An arginine stands out on one helix of the target, a Post-SET domain-containing protein from Actinomycetota. Its long side chain offers a partner both a hydrocarbon stem to lie against and a positive tip to pair with. A minibinder of 92 residues was modelled on the surrounding surface and altered in steps, each made on the best design so far. Every structure and outcome described here came from computer prediction, and none from an experiment.

Target sequence: MGTREERIGKNEALFREVNERIREITTYDEDAEFLCECGDATCTEAIHMTLGEYEGLRADPTHFAVIAGHELPDVEQVILQNDRFAVVEKGIGDATKVALETDPRS

Starting binder sequence: SEYRKELRRRLRRIFKNENLSKEDQEEMYEIVFLVLDGKIDEAKRRAKKFDKKVKKKPFIRALIAEVLAGPSPEERLERIKELLDVLESMLQ

A model of the two together, with the target as the first chain:
């Protein structure tokens, strides 16, 4: 484990925090454009998600949504993918620990 | 005032990142300054309208969320400043 995994986890948590603010103002019958949660500070890609998809994503604090191709296969595994986004699950390590410790829903 | 100038400067960085038009930049400034002036009902009314125009601009929508969802007038400004800290960290 190293500072790289910690930086990835910290960045992903920041992107997740912004998405939580967007969720707060999204009505139950609307979709929204959320930030790609890949942790790349230069990524400005948006992900179109239904409210149900976003809530499903937040049910597990080790899950993040990214644009296809933005996955980091050395620290996470793709567990779901559709034509708009991929869901990744953090593996074992410092990024997972950060994801759990910064869970906005706990 | 220097406080308003500083807040304007921080917001402008976010507006640039979101490629916000000059007209929309001024609207977001006005909304934040209404919060600063304690005119919360008007700030919320304008923020609700503005939210519909910026649905594809996540950083702006996050700012709007702080205007709409804050627990008290004073805490709304604090939350906006904290959110600016987060957004600025993402832009570095």
């Amino acid at each position: 484990m190293g500072t790289r995994e910690e930086r990835i986890g910290k960045n992903e948590a920041l992107f997740r925090e912004v998405n939580e603010r967007i969720r707060e103002i999204t009505t139950y019958d609307e979709d929204a454009e959320f930030l790609c949660e890949c942790g790349d500070a230069t990524c400005t890609e948006a992900i179109h998600m239904t409210l149900g998809e976003y809530e499903g994503l937040r049910a597990d604090p080790t899950h993040f949504a990214v644009i296809a191709g933005h996955e980091l296969p050395d620290v996470e595994q793709v567990i779901l993918q559709n034509d708009r986004f991929a869901v990744v699950e953090k593996g074992i390590g410092d990024a997972t620990k950060v994801a759990l410790e910064t869970d906005p829903r706990s | 005032s220097e406080y308003r100038k500083e807040l304007r400067r921080r917001l402008r960085r976010i507006f640039k990142n979101e490629n916000l038009s000059k007209e929309d930049q001024e609207e977001m400034y006005e909304i934040v300054f209404l919060v600063l002036d304690g005119k919360i009902d008007e700030a919320k009314r304008r923020a609700k309208k503005f939210d519909k125009k910026v649905k594809k601009k996540p950083f702006i929508r996050a700012l709007i969320a702080e205007v709409l969802a804050g627990p008290s007038p004073e805490e709304r400004l604090e939350r906006i400043k904290e959110l600016l800290d987060v957004l600025e960290s993402m832009l570095q």

The arginine was the target's R21. In the starting model, the binder's fourth helix laid A65 against R21 and I25, formed a salt bridge from E66 to R21, and rested R61 on I25. Near the beginning of that helix, P58 and F59 covered L35 on a target strand, while K56, in the preceding loop, leaned on the target's E33. The binder's fifth helix brought V86, L87 and M90 to a hydrophobic patch formed by L14, F15 and V18. Its R79 paired with the target's E24, although this put it near the like charge of R21.

## Step 1: R61Y

The R61Y variant's predicted engagement with the target faded sharply. On the binder's fourth helix, R61 had lain against the target's I25, but with tyrosine there the binder found no reliable placement at all. Arginine can bend along a hydrophobic neighbour while keeping its charge in water, and a rigid aromatic ring may have been unable to follow that path. The swap was dropped.

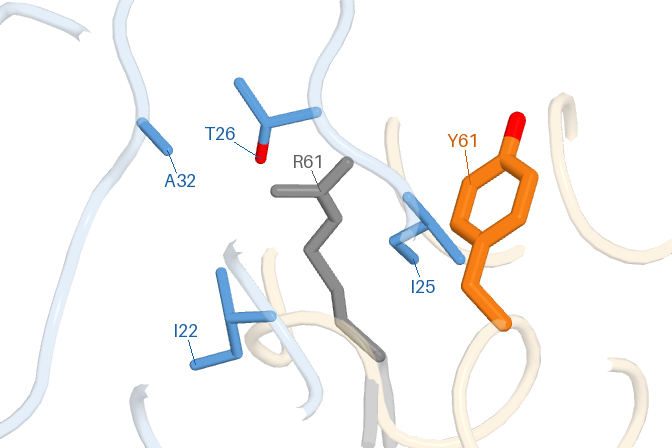
R61Y, laid onto the earlier design's pose near the target's I22, I25, T26 and A32, with the old side chain in gray, the new one in orange and target residues in blue. Dashes in these pictures mark polar contacts in a single prediction; a bond that most other predictions lack is treated as absent in the text.

## Step 2: R61Y and M90W

With R61Y and M90W together, the computed verdict on binding was much worse. Before the swaps, R61 had met the target's I25, and M90, on the fifth helix, had covered L14 and F15. Afterwards the model could not settle on a bound arrangement. Tryptophan is bulkier and less adaptable than methionine, but R61Y had already caused such a loss alone, so its effect could not be judged. Neither swap was kept.

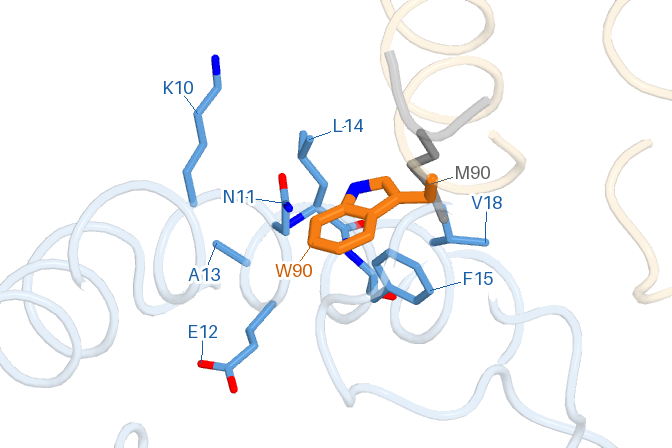
M90W, laid onto the earlier design's pose, beside the target's K10 to F15 and V18.

## Step 3: N17R and A69L

Predicted binding to the target improved after N17R and A69L. On the binder's first helix, N17 had only grazed the target's T44. The longer arginine lay against T44 and donated a hydrogen bond to the backbone of A41 in the same loop, where a carbonyl oxygen makes a natural acceptor for a guanidinium group.

In the loop after the binder's fourth helix, A69 had scarcely reached the target's E24, whereas leucine rested on both E24 and I25. Each swap added contact, so this step could not divide the credit between them. Both were carried forward.

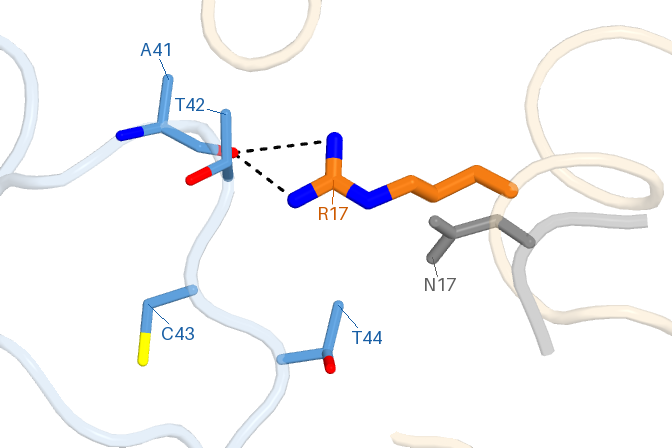
N17R beside the target's A41, T42, C43 and T44.

## Step 4: P58Q

Under P58Q, the binder's expected affinity fell steeply. The proline had sat against the target's L35, and the glutamine variant had no dependable pose. Proline provides a compact nonpolar surface and restrains the backbone near the start of a helix. A flexible, polar glutamine would plausibly have given up both advantages. Proline stayed.

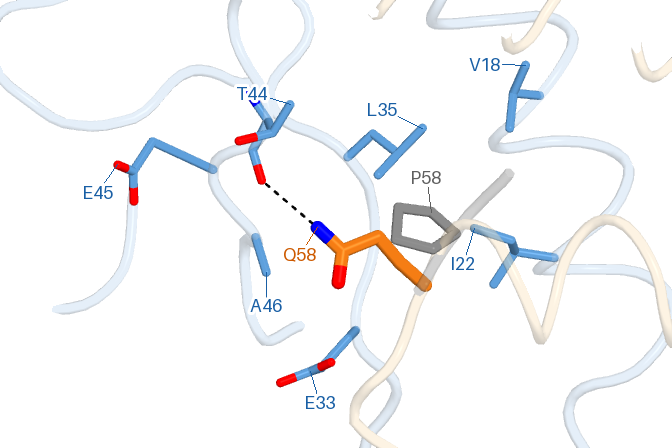
P58Q among the target's V18, I22, E33, L35, T44, E45 and A46.

## Step 5: F59L

The F59L variant's engagement with the target was predicted to strengthen. Phenylalanine, on the fourth helix, had pressed against the target's L35, while leucine only brushed L35 and V18. Elsewhere, the binder's K55 gained a salt bridge to the target's E30. The lighter contact at position 59 did not itself explain the gain, though a smaller hydrophobic side chain may have let the helix settle more comfortably. This variant became the best design so far.

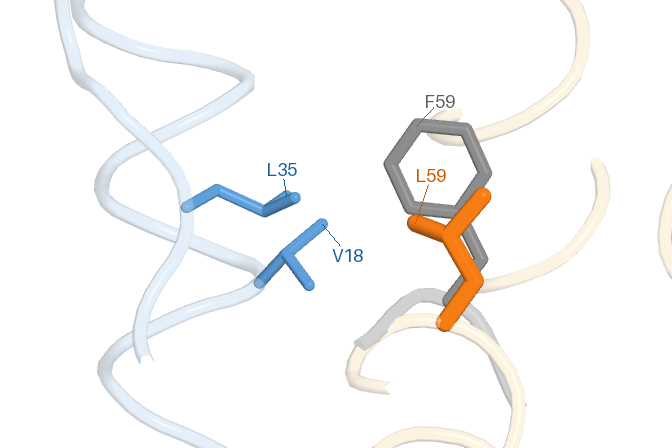
F59L with the target's V18 and L35.

## Step 6: R61K

For R61K, the modelled binding verdict was far poorer. Lysine retained the positive charge but lay against the target's I22 instead of I25, and the bridge from the binder's K55 to E30 disappeared. Gains elsewhere, including the binder's L68 on I25 and K56 on E33, did not compensate. Since tyrosine had also fared badly, position 61 appeared to need something particular to arginine, perhaps its reach together with its broad, flat tip. R61 was retained.

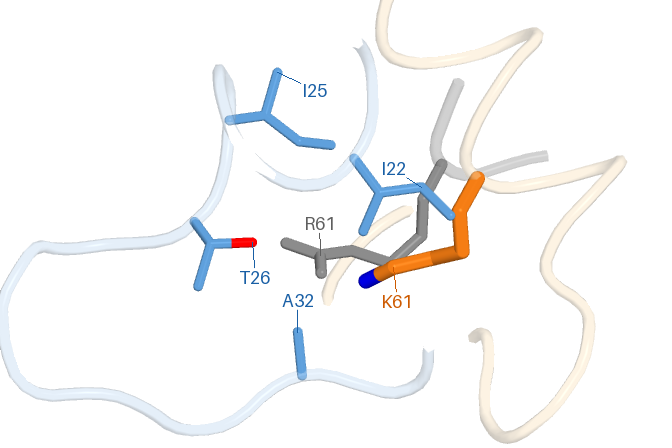
R61K near the target's I22, I25, T26 and A32.

## Step 7: L87E

Binding after L87E was computed to be about the same. In the best design so far, L87 on the fifth helix only skimmed the target's V18, and glutamate made no lasting contact. The binder's M90 lost its contact with L14 and gained one with A41. Position 87 apparently contributed little by this stage, and may have been exposed enough for a charge to remain in water. The swap was not adopted.

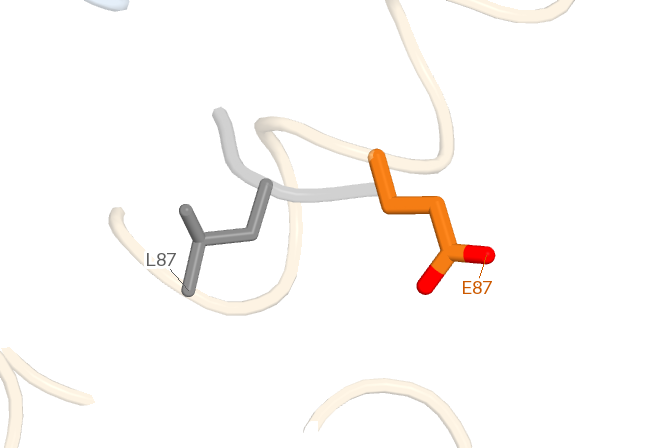
L87E, with the old binder laid onto the new pose and no target residue close enough to be drawn.

## Step 8: A62I

Under A62I, predicted affinity dropped a long way. The alanine, on the fourth helix, had lightly touched the target's V18, R21 and I22. Isoleucine made fuller contact with V18 and I22, which might have seemed a good hydrophobic match. A likely reading was that its branched bulk crowded a place where the two helices needed to approach closely. Alanine remained.

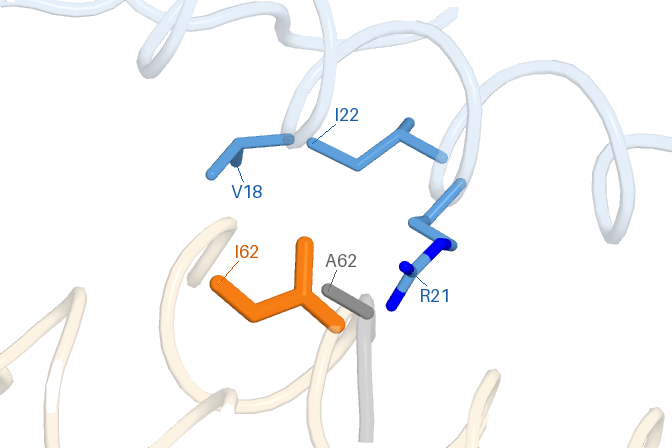
A62I facing the target's V18, R21 and I22.

## Step 9: E66D

The E66D variant's modelled engagement with the target intensified. Like glutamate, the aspartate on the fourth helix lay against the target's R21 and formed a salt bridge with it. The differences appeared elsewhere: the binder's L59 settled onto V18, R79 gained a backbone hydrogen bond with R21, and R17 regained its bond to the backbone of A41. Aspartate is one methylene shorter, so it may have preserved the charge pair while allowing a snugger fit. The swap was carried forward.

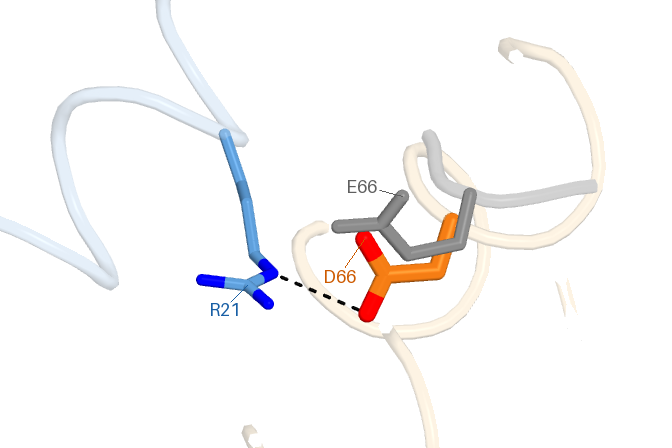
E66D beside the target's R21.

## Step 10: L69A

The predicted verdict on L69A was that binding held steady. Returning this loop position to alanine removed its contacts with the target's E24 and I25, and the binder's L59 also eased away from V18. That so little changed suggested that N17R had supplied most of the gain in step 3, although the binder had acquired other swaps since then. The best design so far kept its leucine.

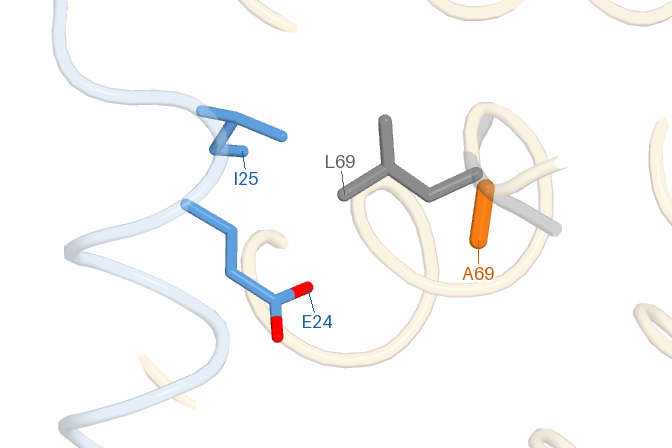
L69A with the target's E24 and I25.

## Step 11: R17Q and A62I

After R17Q and A62I, computed binding to the target was greatly reduced. R17 had been lying on the target's T44 and hydrogen bonding to the backbone of A41 and C43, while A62 now rested on R21. The double variant could not be placed with confidence. Glutamine lacks arginine's reach and charge, but A62I had been very damaging alone in step 8, so the cost of R17Q remained unknown. Both were discarded.

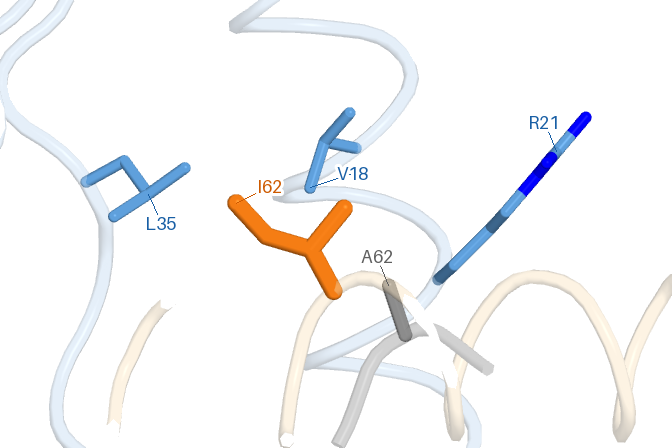
A62I near the target's V18, R21 and L35.

## Step 12: R61I and D66Y

Under R61I and D66Y, expected affinity moved far downward. The pair replaced the arginine that rested on the target's I25 and the aspartate that bridged to R21, and no trustworthy pose emerged. Tyrosine cannot supply the negative charge for that bridge, and isoleucine is much shorter than arginine. Either swap could have been responsible, and neither was carried forward.

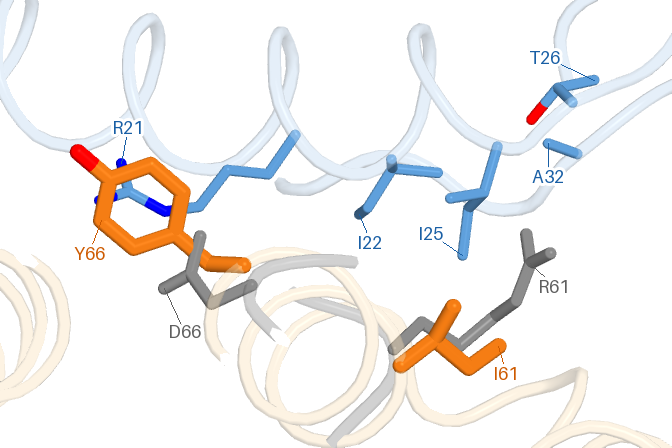
D66Y and R61I, laid onto the earlier design's pose, near the target's R21, I22, I25, T26 and A32.

## Step 13: K55M

The K55M variant's predicted engagement with the target weakened greatly. In the loop before the fourth helix, K55 had only glancing contact with the target's E30 and E33, and methionine held none consistently. The binder's L59 lost its hold on V18, while P58 met E33, L68 met I25 and E82 paired with R21. These shifts did not readily account for so large a loss. Lysine's attraction to the two glutamates, which can act without close contact, may have helped to orient the binder. K55 stayed.

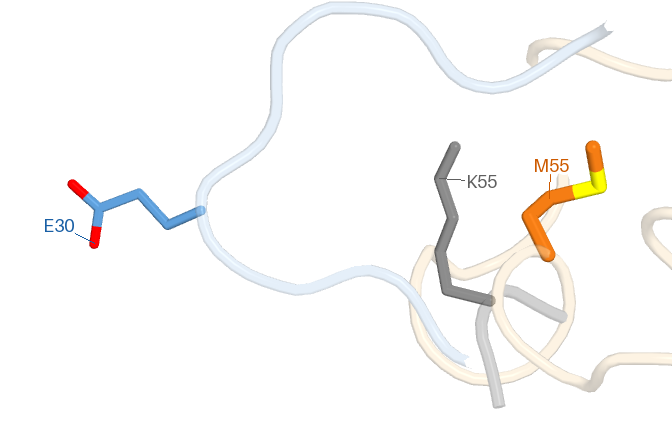
K55M near the target's E30.

## Step 14: K56N

For K56N, the computed binding verdict was essentially unchanged. Lysine had leaned on the target's E33, and the shorter, neutral asparagine hardly reached it. Despite having more direct contact than its neighbour K55, this loop lysine appeared to matter less. The swap was not taken up.

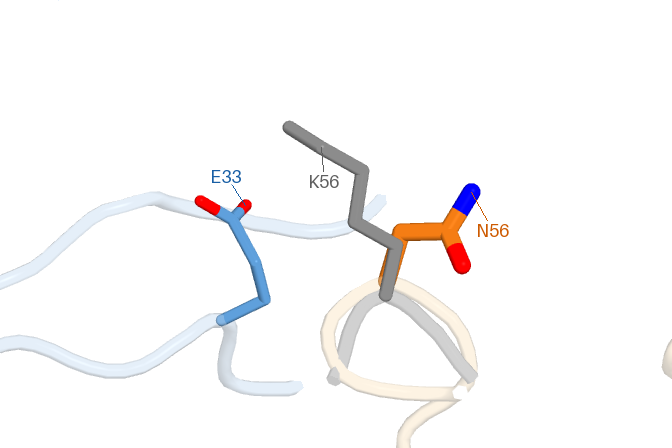
K56N beside the target's E33.

## Step 15: L83I

Modelled binding after L83I stayed about level. On the fifth helix, leucine and isoleucine both lay against the target's R21, presumably along its hydrocarbon stem. The binder's R79 also came to rest on R21, and E82 formed a salt bridge with it, without evident benefit. Either branching pattern seemed to serve, and leucine was kept.

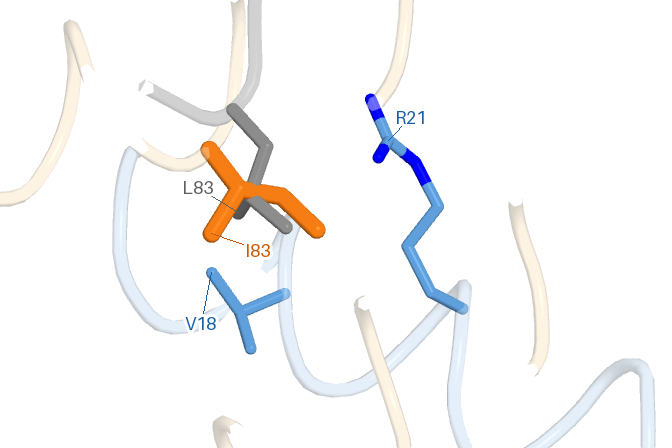
L83I with the target's V18 and R21.

## Step 16: L83A

Under L83A, the binder's predicted affinity declined. Alanine only just reached the target's R21, which leucine had covered, and the binder's R79 lost its backbone hydrogen bond with that residue. Together with the isoleucine result, this suggested that position 83 needed enough nonpolar bulk to support the arginine. The swap was dropped.

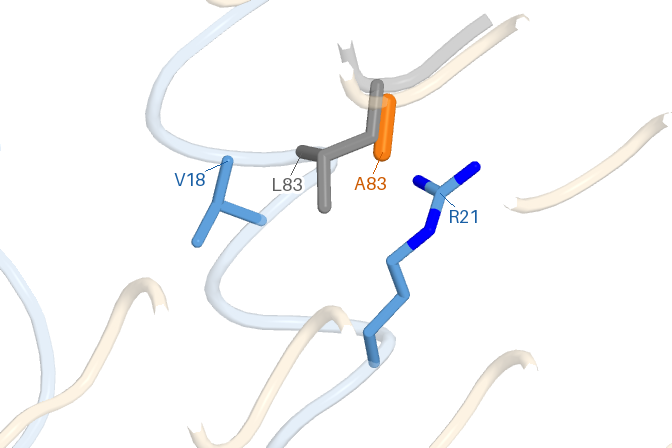
L83A with the target's V18 and R21.

## What the target asked of a binder

The best design overall was the one from step 9, carrying N17R, F59L, E66D and A69L. It was predicted to bind far better than the starting design, with a confidently modelled interface.

Final binder sequence: SEYRKELRRRLRRIFKRENLSKEDQEEMYEIVFLVLDGKIDEAKRRAKKFDKKVKKKPLIRALIADVLLGPSPEERLERIKELLDVLESMLQ

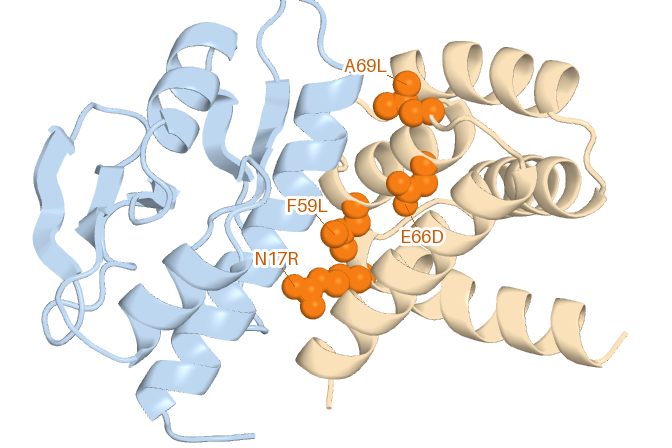
The whole final complex, with the target in pale blue, the binder in pale orange and the side chains that differ from the start as orange spheres.

The predictions favored a close fit around the target's R21: a short acid at binder position 66, a small alanine at 62, and leucine or isoleucine at 83. Along the rest of the fourth helix, they favored proline at 58 against L35, leucine over phenylalanine at 59, and arginine at 61 against I25. They also favored lysine at 55, near the target's E30 and E33, and probably arginine at 17, reaching the loop backbone at A41 and C43.

The binder's A65, R79, V86 and M90 completed the modelled interface, with the last two on the patch at L14 and F15, but none was tested alone. Positions 56, 69 and 87 tolerated the swaps tried. The predictions argued against adding branched bulk at 62, trimming 83 to alanine, removing the charge at 55, putting glutamine at 58, or replacing R61, even with lysine.